Q: What is the target, and where is it bound?

A: It is a phytocyanin domain-containing protein from Erythranthe guttata. The binder, a nanobody, is modelled against several loops and a short helical stretch. All structures and binding effects here are computed, not measured.

Q: Here is the target: MALKKLVVVLLGVMLESNKVDATVWNVGDHGWTFDVQGWESGKNFMAGDTLVFNYKVGDHSVTIVNESNYKECIVPEDAIIYSSGHDEFVLNKGITYFTCGILGHCTAGMHIAPYAA

And the starting nanobody, our first baseline: QVQLQESGGGLVQAGGSLRLSCAASGQINSDWIMGWFRQAPGKEREFVALINLSNGKTYYADSVQGRFTISRDNAETTVYLQMNSLKPEDTAVYYCAAQRIRGGPGPGSKDYWGQGTQVTVSS

How do they meet?

A: With each chain numbered sequentially, binder I33, F37, L50, A97 and Q99 surround target L103, while CDR3 runs along target residues 77 to 83.

Q: Is the first step, binder replacements L50W and G106D, predicted to improve binding?

A: No, it makes it much worse. In the baseline, CDR2's L50 rests on target L103 and G104, and CDR3's G106 shares a backbone hydrogen bond with target I81. The variant cannot be placed reliably, so crowding by tryptophan is only a guess.

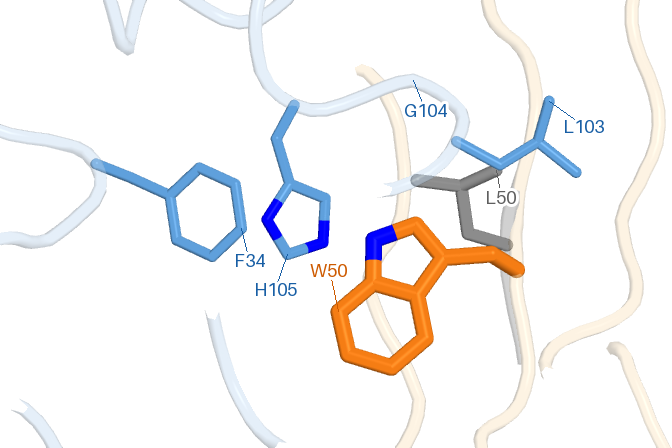
L50W near target F34, L103 and G104, with the old side chain gray, the new one orange and target residues blue. Only one of the repeated predictions is pictured each time, with dashes for its possible hydrogen bonds; the text follows the consensus of the predictions, so the two can differ.

Q: P107R, G108A and K110R in CDR3: gain, loss or wash?

A: A predicted loss. Binder G108 bonds to the backbone of target E77 and A79, binder K110 lies against that glutamate, and P107 makes little contact. No dependable pose emerges to show which replacement hurts.

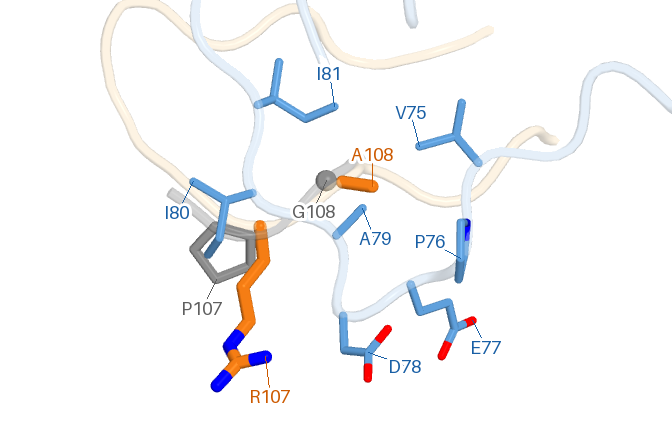
G108A and P107R beside target E77, A79 and I81.

Q: With Y59K and G103Y, is binding stronger or weaker?

A: Stronger, by prediction, and both enter the baseline. In CDR2, K59 keeps tyrosine's contact with target F34 but gives up target A108 and a hydrogen bond to target D35. In CDR3, Y103 reaches target V57, where glycine only grazed target S83. Added packing may help, but neither replacement is tested alone.

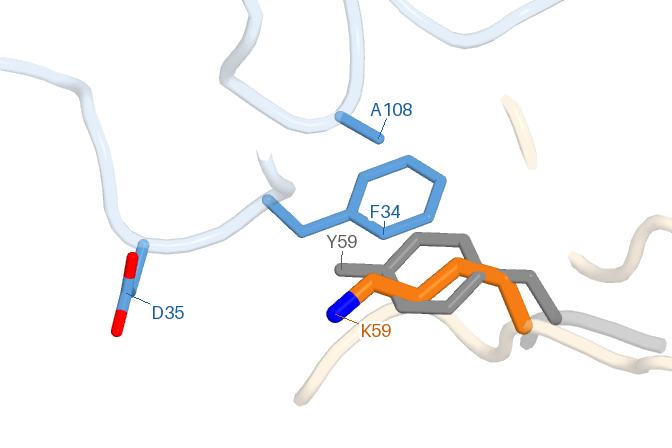
Y59K near target F34, D35 and A108.

Q: Do L50G and Y103L improve binding?

A: No, predicted binding falls sharply, with no trustworthy pose. Glycine removes the side chain that meets target G104, and leucine replaces the ring on target V57, so lost packing is a plausible cause.

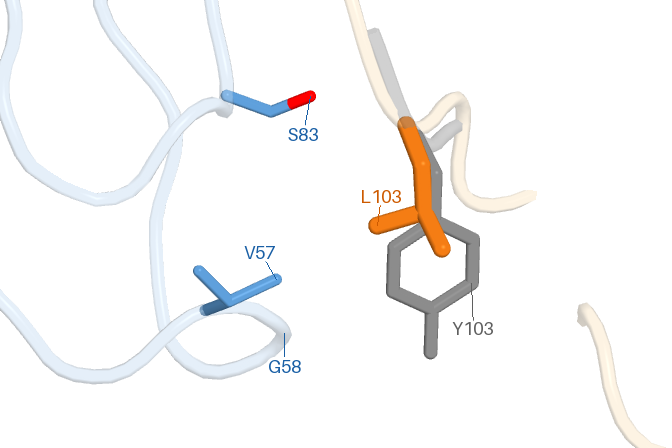
Y103L near target V57, G58 and S83.

Q: A quick check on Q99M, G106Y and G108L: gain, loss or wash?

A: A large predicted loss, with placement uncertain. CDR3's Q99 hydrogen-bonds to the backbone of target G101 and L103, and methionine lacks its amide. The two glycines, which bond to target I81 and A79, also give way to less flexible residues.

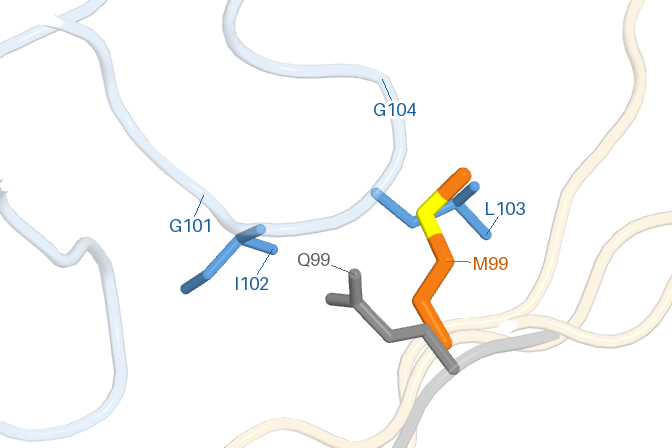
Q99M laid onto the earlier pose, beside target G101, I102 and L103.

Q: Which word fits N52R with G108F: stronger or weaker?

A: Stronger in the model, making this the baseline. CDR2's R52 keeps asparagine's hydrogen bond to the target G58 backbone and adds packing and a backbone bond at target D59. Binder F108 covers target V75, E77 and I81, its backbone bond moving from target A79 to E77. These gains apparently outweigh lost contacts with target V57, Y82 and S83.

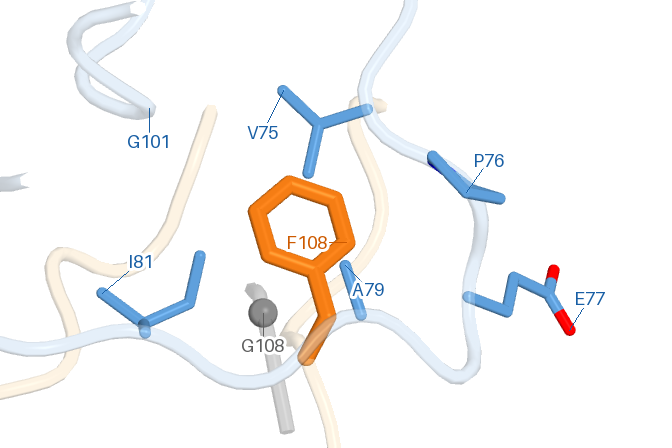
G108F among target V75, E77 and I81.

Q: Does R52N with F108S improve binding?

A: No, it is predicted to worsen. Binder N52 holds target G58 but not D59. Serine bonds to the backbone of target P76, E77 and A79, yet leaves target V75. New hydrogen bonds seem not to repay the lost packing, and binder K57 now approaches the like-charged target K56.

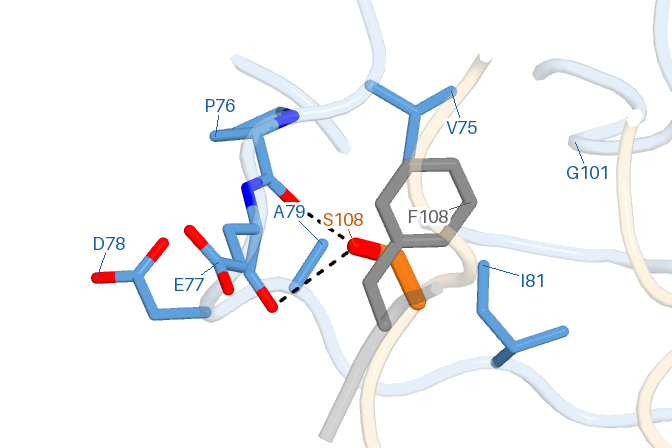
F108S near target V75, P76, E77 and A79.

Q: L50Y and Y103W: gain, loss or wash?

A: A heavy predicted loss. Both enlarge residues already touching the target, L50 at target L103 and G104, and Y103 at target G58. The rings may not fit, though there is no reliable pose to confirm it.

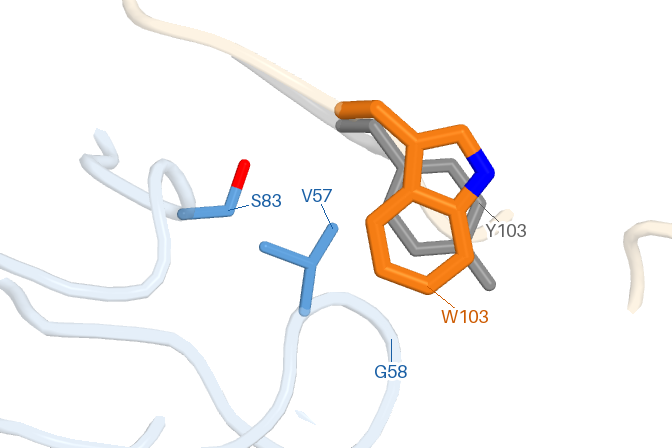
Y103W beside target V57, G58 and S83.

Q: Stronger or weaker with R102P, G104A and P105T?

A: Much weaker, as computed, and without a settled pose. Binder R102 contacts target A79 and I81, binder G104 bonds through its backbone to target S83, and P105 hardly participates. Proline and alanine might restrict the shape CDR3 needs.

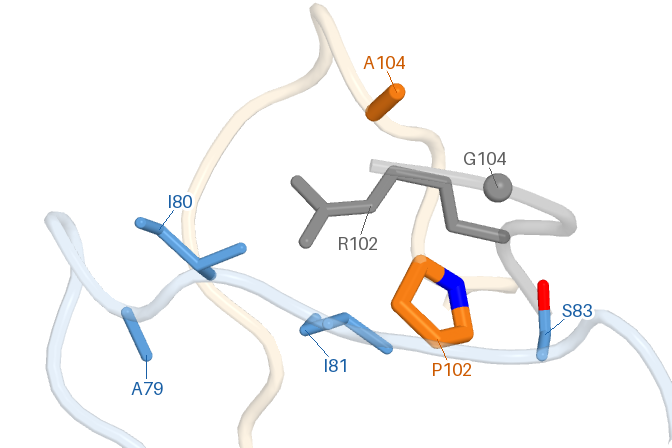
R102P and G104A near target A79, I81 and S83.

Q: Do Q99L and P105I help binding?

A: No, the prediction is far worse, and the nanobody sits differently. Binder L99 meets target F34 instead of target residues 101 to 103, while I105 only brushes target K56. As with methionine, losing the amide may release an anchor.

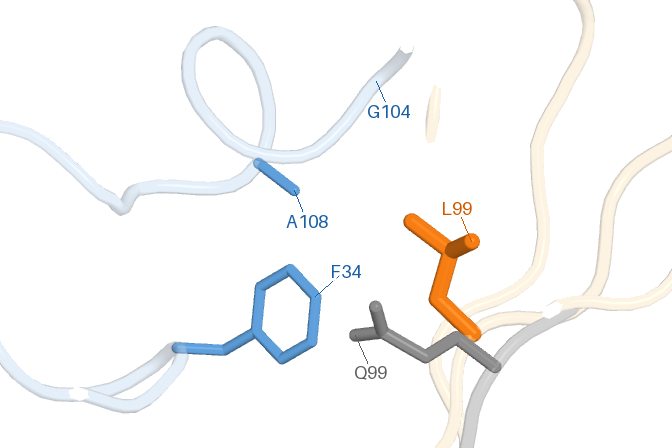
Q99L near target F34, G104 and A108, with the old binder laid onto the new pose.

Q: Is L50T with I101V a gain, loss or wash?

A: A large computed loss. Threonine keeps target L103 but loses target G104. The shorter valine in CDR3 leaves target I102, as does binder I33, and binder R52 loses target D59. Trimming these side chains seems to loosen the hydrophobic center.

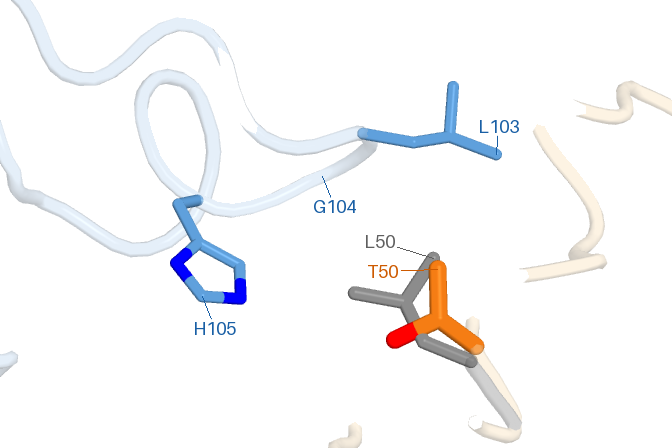
L50T beside target L103, G104 and H105.

Q: R52I, Y103W and F108R: stronger or weaker?

A: Far weaker by prediction, with no credible placement. Isoleucine cannot make arginine's side-chain bonds to target G58 and D59, a charge replaces the ring on target V75 and I81, and tryptophan adds bulk near target G58. Any could contribute.

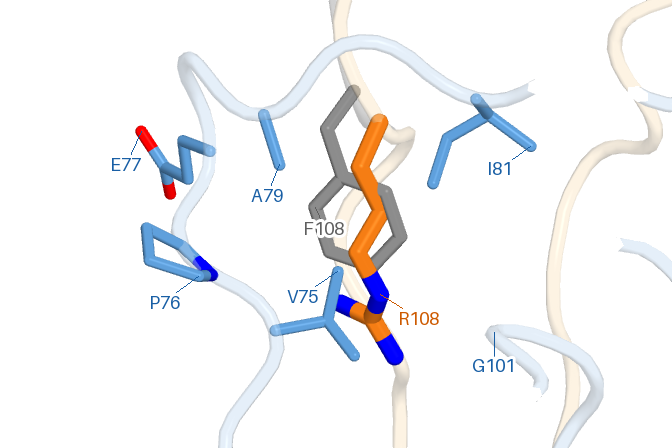
F108R near target V75, E77 and I81.

Q: Do P105T, P107R and D111E improve binding?

A: Yes, in the model, and all three join the baseline. The old CDR3 residues scarcely reach the target. Now T105 rests on target Y82 and the longer E111 reaches target L103, while R107 stays peripheral. P105T also appeared in a losing step, so context seems to matter.

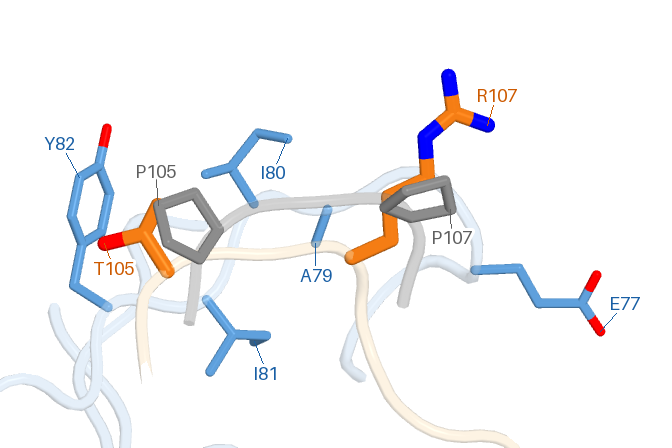
P105T and P107R along target A79, I80, I81 and Y82.

Q: Reverting with R52N and K59Y: gain, loss or wash?

A: A large predicted loss. Tyrosine meets target F34 as lysine does, but asparagine loses the backbone bonds to target G58 and D59. That suggests arginine matters, even with binder K57 gaining a salt bridge to target D59.

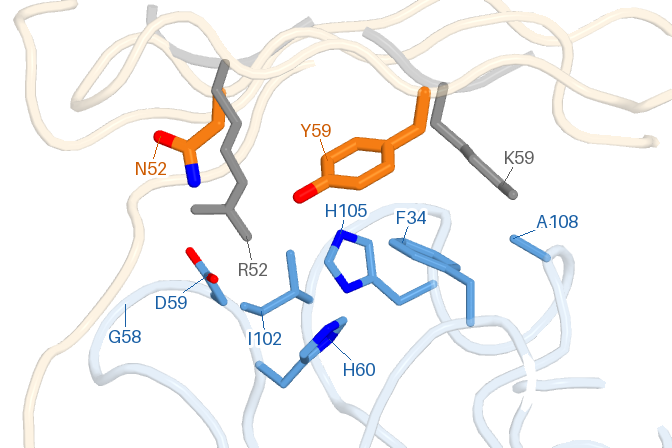
R52N and K59Y near target F34, G58 and D59.

Q: Is binding stronger or weaker with K59F, G104N and F108W?

A: It is expected to be much weaker. Binder F59 and N104 preserve the contacts with target F34 and S83. Tryptophan engages target V75 and E77 but gives up the baseline's contacts with target A79, I81 and G101, perhaps because it is too large.

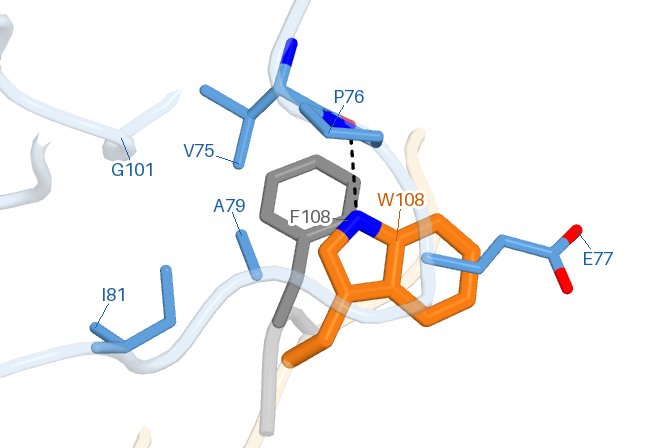
F108W among target V75, E77 and I81.

Q: Do I33Y, T105I and F108L improve binding?

A: No, it is modelled as far worse. CDR1's Y33 bonds to the backbone of target G58 and D59 but leaves target L103, while binder R52 trades its target D59 backbone bond for a salt bridge. Binder I105 and L108 keep their packing partners, though the bond to target A79 disappears. Tyrosine may disturb the center.

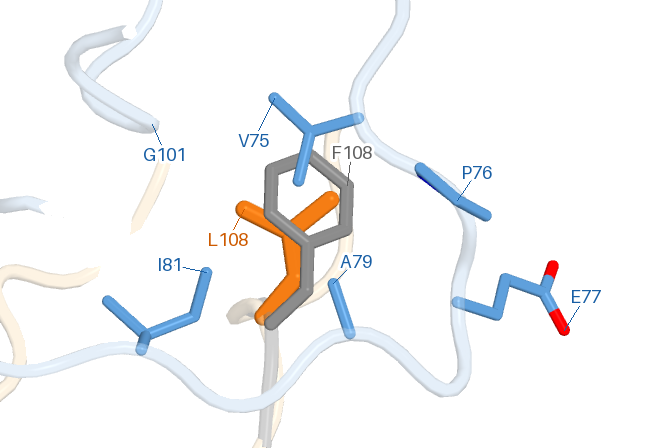
F108L beside target V75, I81 and G101.

Q: R52K and G106N: gain, loss or wash?

A: A predicted loss. Lysine keeps target G58 but swaps the target D59 backbone bond for a salt bridge. Asparagine touches target I80 and loses glycine's bond to target I81, while binder F108 slips off target V75, A79 and G101. Either replacement could be responsible.

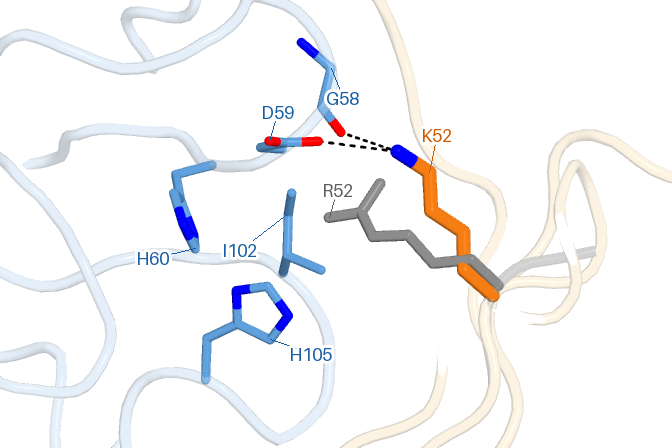
R52K near target G58, D59 and H60.

Q: Which design comes out best?

A: The one carrying N52R, Y59K, G103Y, P105T, P107R, G108F and D111E. It is predicted to bind far better than the start, with a confidently modelled interface: QVQLQESGGGLVQAGGSLRLSCAASGQINSDWIMGWFRQAPGKEREFVALIRLSNGKTKYADSVQGRFTISRDNAETTVYLQMNSLKPEDTAVYYCAAQRIRYGTGRFSKEYWGQGTQVTVSS

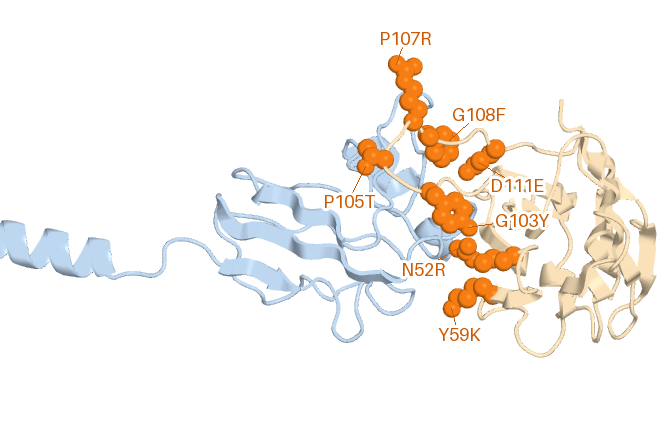
The final complex, with the target pale blue, the binder pale orange and changed side chains as orange spheres.

Q: What does this target want from a binder?

A: The predictions favor medium-sized hydrophobic residues, binder I33 and L50, around target L103, with Q99's amide bonding to the neighboring target backbone. They favor arginine at binder 52 for target G58 and D59, phenylalanine at 108 for target V75 and I81, and glycine at 106 for backbone pairing.

They argue against resizing L50, making Q99 nonpolar, or trading packing for extra polar contacts. Because replacements always come in groups, each single-position preference remains an inference.